# Side-chain requirements for a minibinder against an Acinetobacter cupin

The target site, on a cupin domain protein from Acinetobacter, mixes acidic side chains with aliphatic and aromatic ones, many of them on loops. A binder must cover the nonpolar surface without stripping water from charges that it cannot then satisfy. All structures and binding effects described here come from computational prediction, not from experiment.

Target sequence: MTTENFDGNTVFDKGITSEEFAVFFTGTSYRSDLSTDPVEISNITFSPSARTKWHYHHTAEILLITGGTGWHQEDGQPAQRIQAGDVINVKAGTKHWHGASKDNWLSHIAITVPGENTATDIFDDVSDEEYNQLA

Starting design: GINLKEKARRLIGIRRLLKKLKEYMKKHGIPESSLEDPEELYKILYEFIKELLKDRGVMHIEEKQFEKNVKEIQEKVIEALKNQ

The starting design is an 84-residue helical minibinder that the model cannot place reliably on the target. Each step applies several mutations to the parent, the best design up to that point. Mutations always refer to the binder.

## 1. Positions 6 and 58

E6→L, in helix 1, and V58→L, in a loop, are predicted to weaken binding. Both add hydrophobic surface, but neither parent nor variant docks convincingly, so contacts offer no explanation.

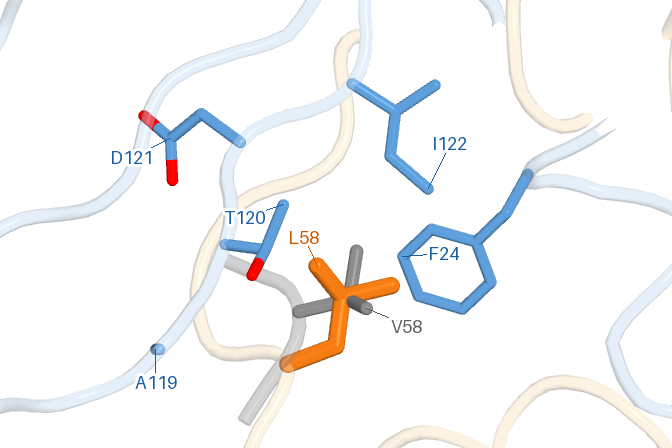
V58→L near target F24 and I122, with the old side chain gray, the new one orange and target residues blue. The close-ups each come from a single predicted structure, whose polar contacts are dashed; only those that persist from model to model count as bonds in the text.

## 2. Positions 66 and 69

With F66→L and N69→L, predicted binding is essentially unchanged. Trading an aromatic ring and an amide for leucines in helix 4 leaves the placement unresolved, and the parent stays.

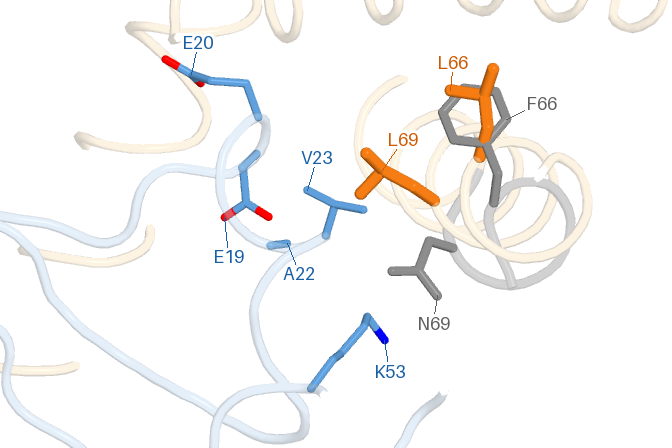
F66→L and N69→L with target A22, V23 and K53.

## 3. Positions 10, 14, 16 and 53

The combination of R10→Y, I14→V, R16→F and L53→I underperforms in silico. Helix 1 exchanges two positive charges for aromatic rings, while the other mutations are conservative. No dependable interface emerges to explain the decline.

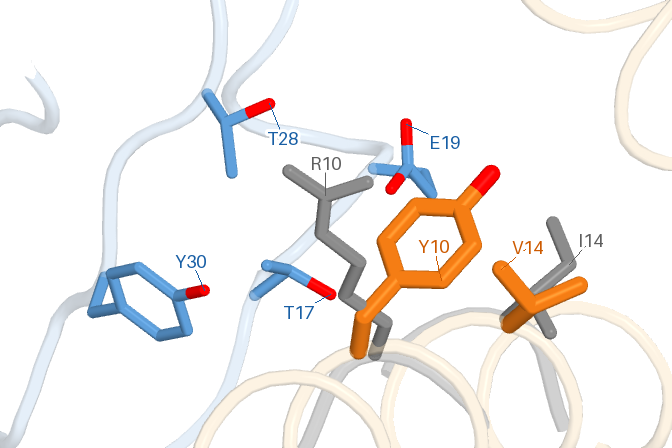
R10→Y and I14→V with target T17, E19 and Y30.

## 4. Positions 9, 10, 12 and 65

R9→L, R10→G, I12→L and Q65→E together score below the parent. The binder becomes less positive and gains a glycine, which generally destabilizes helices, but its position remains too uncertain to assign a cause.

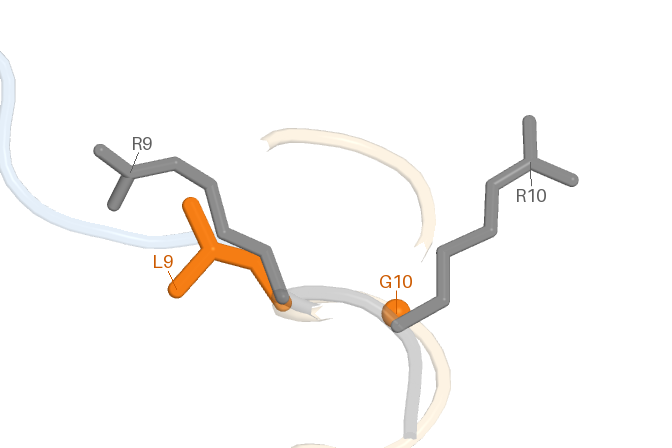
R9→L and R10→G, with the old binder laid onto the new pose and no target residue close enough to draw.

## 5. Positions 6 and 12

E6→D with I12→A is predicted to strengthen binding greatly, and the variant becomes the parent. A defined complex now appears, in which binder D6 forms a salt bridge with target K14 and binder A12 rests against target I16. Both side chains are shorter than before, which may let helix 1 settle against this target loop, although their contributions cannot be separated.

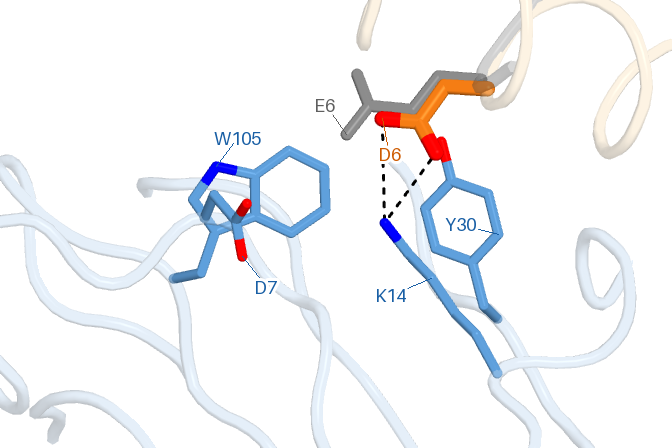
E6→D with target K14, Y30 and W105.

## 6. Positions 10 and 13

R10→T and G13→N are expected to hurt severely. In the parent, binder R10 lies against target T17 and T28 and hydrogen bonds to target Y30, while binder G13 grazes target I16, T17 and E19. The variant loses its defined placement. Threonine may be too short to reach the tyrosine, and asparagine may crowd the space that glycine leaves open.

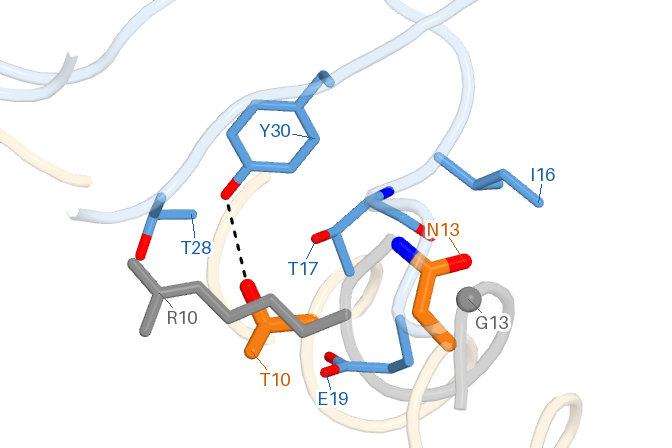
R10→T and G13→N with target I16, T17, E19 and Y30.

## 7. Positions 10, 16 and 52

Predicted binding is reduced by R10→Y, R16→H and L52→Y. Binder Y10 keeps the contact with target T17 but gives up target T28 and the hydrogen bond to target Y30. Binder H16 still meets target I16, and binder Y52 covers target E20 and F21, where leucine only brushed E20. The added packing may not repay the losses at position 10.

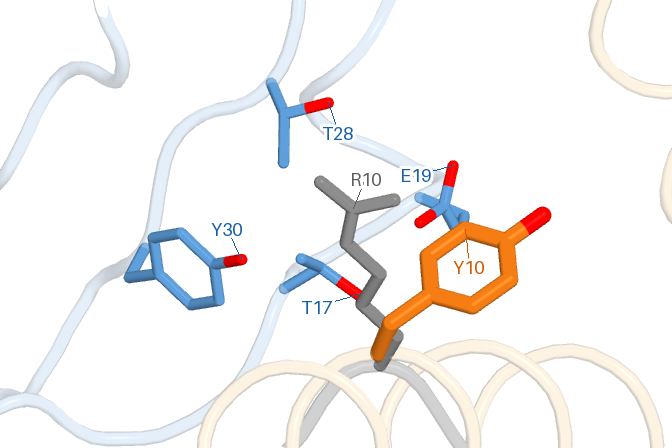
R10→Y with target T17, T28 and Y30.

## 8. Positions 6 and 58

The variant carrying D6→E and V58→I scores below the parent. Binder E6 preserves the salt bridge to target K14 and also reaches target Y30 and W105. Binder I58 retains target I122 but exchanges target F24 for F21. Elsewhere, binder R56 pairs with target D33, while binder R9 and H60 lose their packing against target G15 and F123, respectively. One extra carbon at each position may be enough to shift the fit.

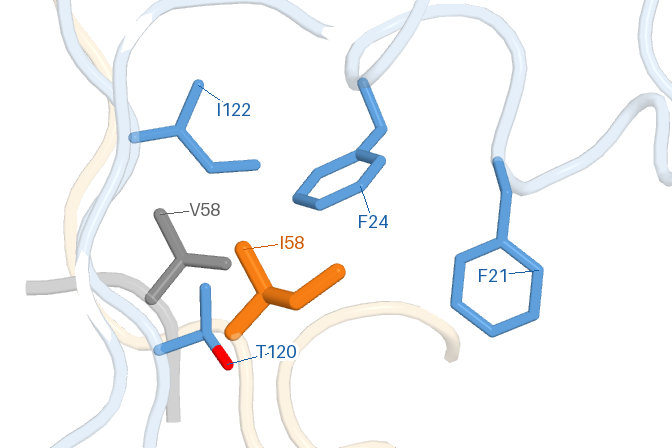
V58→I with target F21, F24 and I122.

## 9. Positions 52 and 68

L52→F and K68→S make little predicted difference, and the parent is retained. In helix 3, the new phenylalanine lies more fully against target E20 and reaches target F21, while binder R16 gains a salt bridge with E20. In helix 4, serine forfeits the lysine's salt bridge with target D125. Gains and losses may cancel.

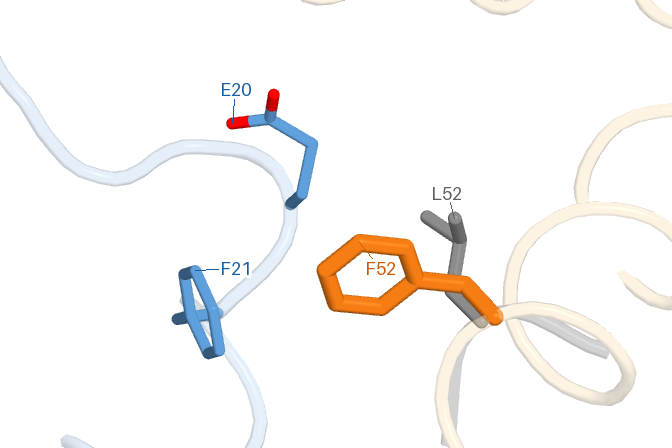
L52→F with target E20 and F21.

## 10. Positions 9, 14 and 62

R9→L, I14→H and E62→N are predicted to weaken binding. Binder H14 gains a hydrogen bond to target E19, and binder N62 removes a negative charge beside target D124, both seemingly favorable changes. Position 9, however, keeps its packing against target K14 and Y30 while losing hydrogen bonds to the backbone of target G15 and T17. Those losses plausibly outweigh the gains.

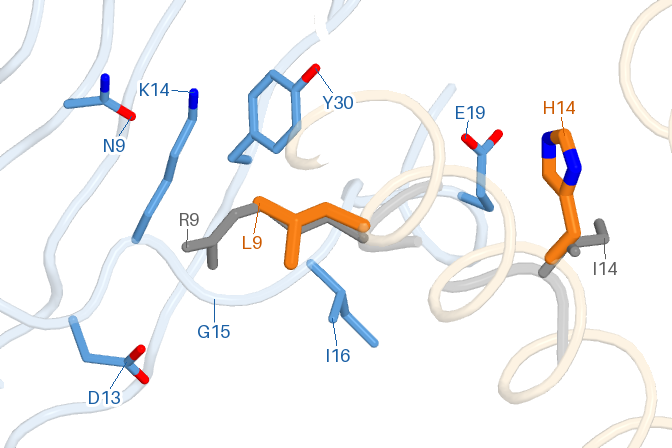
R9→L and I14→H with target K14, G15, E19 and Y30.

## 11. Positions 73 and 76

I73→F with K76→T underperforms the parent in silico. The isoleucine sits against target A22, and the lysine forms a salt bridge with target E19, whereas both replacements merely skim E19. Helix 4 thus loses a nonpolar contact and a charge pair, either of which could explain the decline.

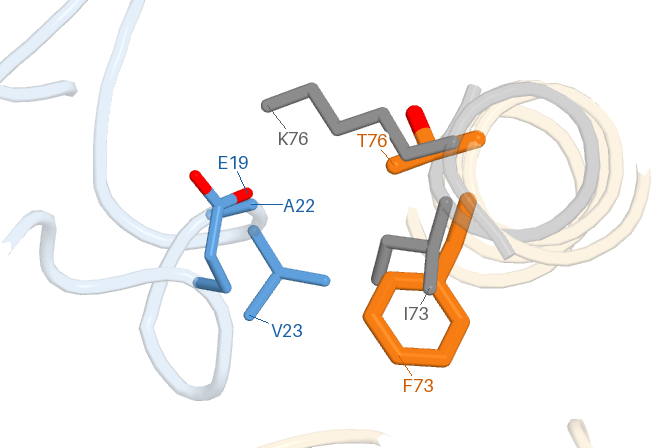
I73→F and K76→T with target E19, A22 and V23.

## 12. Positions 14, 17 and 56

Predicted binding falls sharply with I14→P, L17→V and R56→A, and the complex becomes undefined. Proline probably disrupts helix 1, next to where binder L17 covers target E19 and E20. Alanine also removes the long side chain that lies against target F21, so several causes are possible.

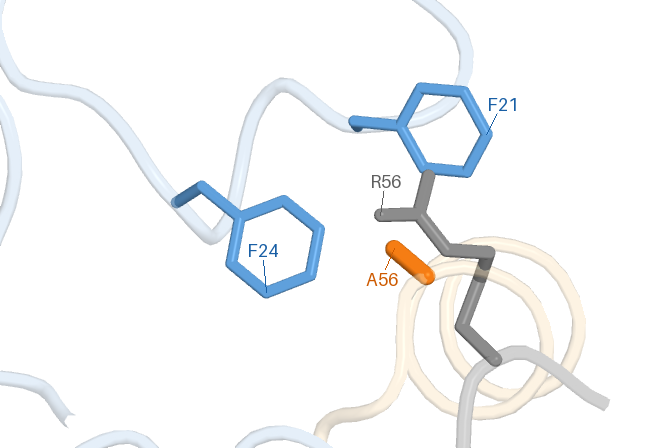
R56→A with target F21 and F24, the variant laid onto the earlier design's pose.

## 13. Positions 9 and 10

R9→I and R10→S score far below the parent. The model can no longer place the binder once both arginines, which span target K14, G15, T17 and Y30, are gone. Branched isoleucine and short serine presumably cannot reproduce their reach or hydrogen bonding.

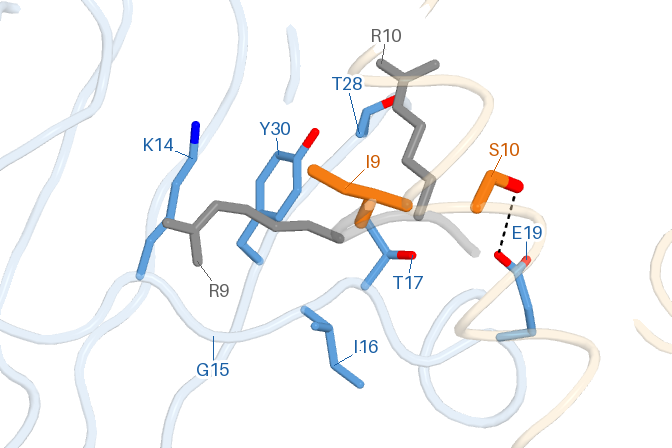
R9→I and R10→S with target K14, G15, T17 and Y30.

## 14. Positions 9, 17 and 65

R9→K, L17→M and Q65→R are expected to hurt binding. Lysine keeps the hydrogen bonds of position 9, although it no longer packs against target G15. Methionine covers target E19 and E20 as leucine does, and binder R65 trades contact with target D125 for a salt bridge with D124. With so much preserved, the contacts do not clearly explain the result.

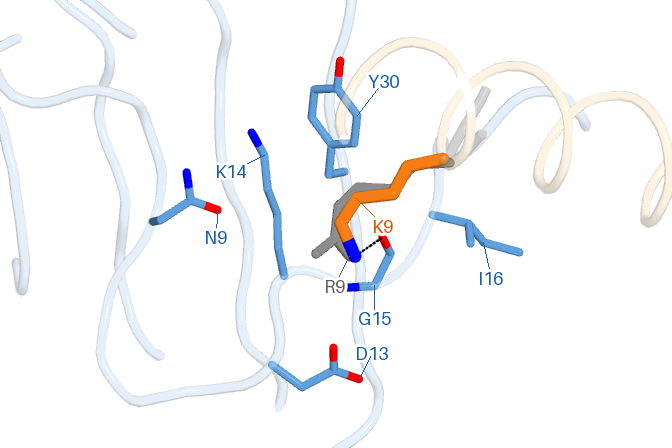
R9→K with target K14, G15 and Y30.

## 15. Positions 9 and 61

Combining R9→H with I61→T is predicted to weaken binding drastically, leaving no reliable placement. Histidine lacks the reach of arginine along the target loop, and threonine puts a smaller, polar group where isoleucine meets target V23. The binder may therefore lose its hold at two separate points.

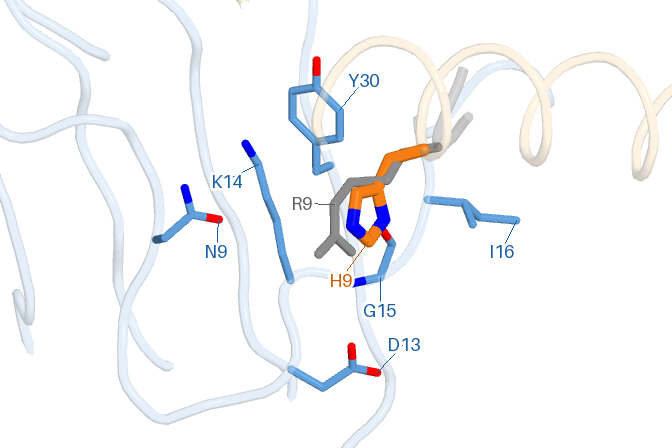
R9→H with target K14, G15 and Y30.

## 16. Positions 10, 56, 59 and 65

R10→Q, R56→Q, M59→R and Q65→H together outperform the parent in silico and are carried forward. Binder Q10 preserves contact with target T17 and the hydrogen bond to target Y30. Binder Q56 still lies against target F21 but no longer sets a positive charge near target R31.

In the loop, binder R59 keeps the backbone bond to target T120 and adds a salt bridge with target D121 and a hydrogen bond to target H58. Binder H65 hydrogen bonds to target D124, and binder E62 gains a backbone bond to target I122. Better charge matching is a reasonable inference, though no single mutation can be credited.

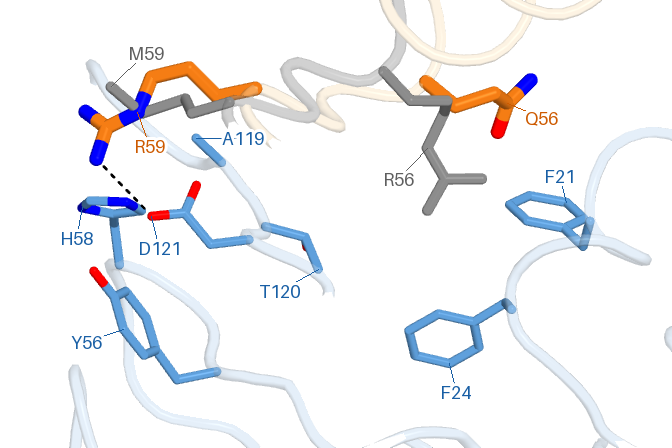
M59→R and R56→Q with target F21, H58, T120 and D121.

## 17. Positions 10 and 59

Predicted binding is reduced by Q10→R and R59→Y. The restored arginine regains target T28, but binder Y59 only leans against target A119, losing the bonds to target H58, T120 and D121. Binder I61 and E62 also detach from target I122 and F123. This loosening of the loop seems the likelier cause.

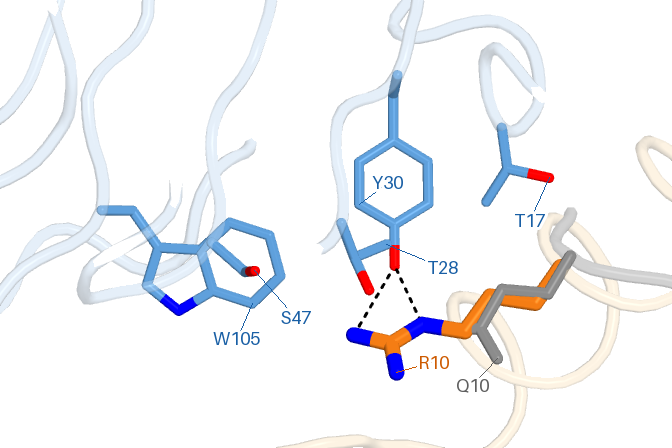
Q10→R with target T17, T28 and Y30.

## 18. Positions 10, 62 and 68

The set Q10→E, E62→Y and K68→Y scores far below the parent. Binder E10 still hydrogen bonds to target Y30, so that bond alone is insufficient. Binder Y62 loses the backbone bond to target I122, and binder Y68 loses the salt bridge with target D125. Neighboring binder H60, I61 and H65 also shed contacts, suggesting that the bulky tyrosines disturb the fit along this strand.

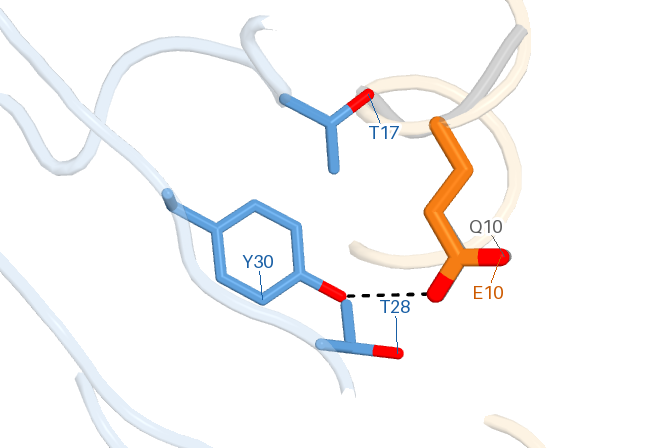
Q10→E with target T17, T28 and Y30.

## 19. Positions 15, 28 and 66

With R15→K, H28→N and F66→V, predicted binding is improved, and the mutations are kept. Positions 15 and 28 have no persistent target contact before or after, and valine gives up the phenylalanine's contact with target V23, so any benefit is probably indirect. Binder Q56 gains a hydrogen bond to the backbone of target E20, and binder K64 pairs with target D124. Binder R59 and E62, however, lose their bonds to target H58 and I122, respectively.

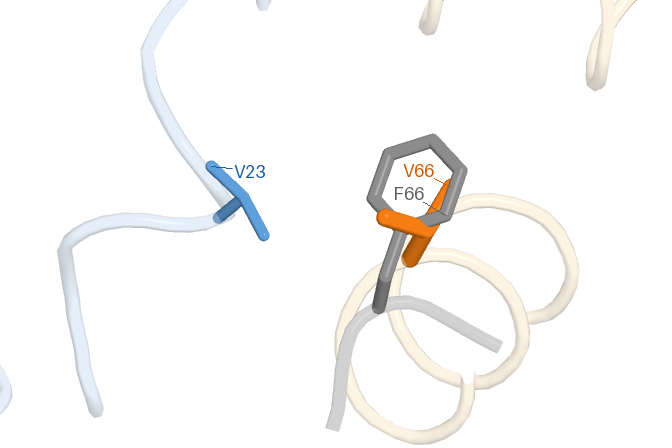
F66→V with target V23.

## What the predictions favor

The design from step 19 is the best overall. It scores far above the start and has a confidently modelled interface.

Final design: GINLKDKARQLAGIKRLLKKLKEYMKKNGIPESSLEDPEELYKILYEFIKELLKDQGVRHIEEKHVEKNVKEIQEKVIEALKNQ

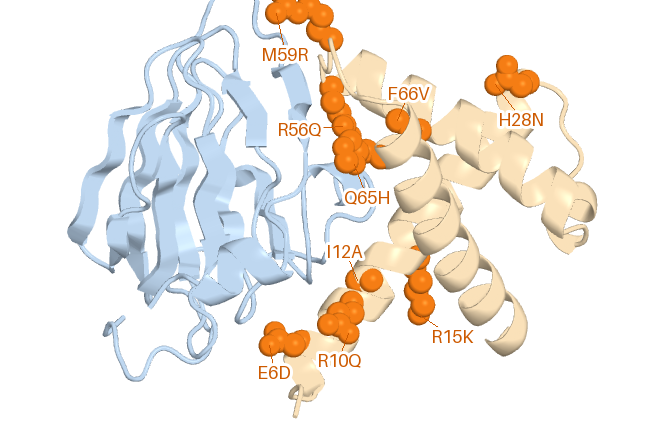
The final complex, with the target pale blue, the binder pale orange and side chains that differ from the start as orange spheres.

In helix 1, the predictions favor aspartate at position 6 opposite target K14, alanine at 12 against target I16, and glycine at 13. Position 9 appears best served by arginine, which hydrogen bonds to the target loop's backbone. Position 10 accommodates a long polar side chain, glutamine or arginine, against target T17.

The binder loop from G57 to I61 follows the target strand, making backbone bonds to target T120 and I122 and placing histidine at 60 against target F123. Compact hydrophobic residues, valine at 58 and isoleucine at 61, cover target V23, F24 and I122. The favored design also has arginine at 59 and neutral glutamine at 56, beside target F21. The surrounding acids call for basic or hydrogen-bonding partners: binder R16 and K20 for target E20, binder K76 for target E19, and binder K64 and H65 for target D124.

The predictions argue against replacing binder R9, shortening position 10, putting proline in helix 1 or making position 61 polar. New aromatic rings also bring no net predicted gain in any combination tried with tyrosine or phenylalanine. Because every step changes several residues, these preferences remain inferences about the individual positions.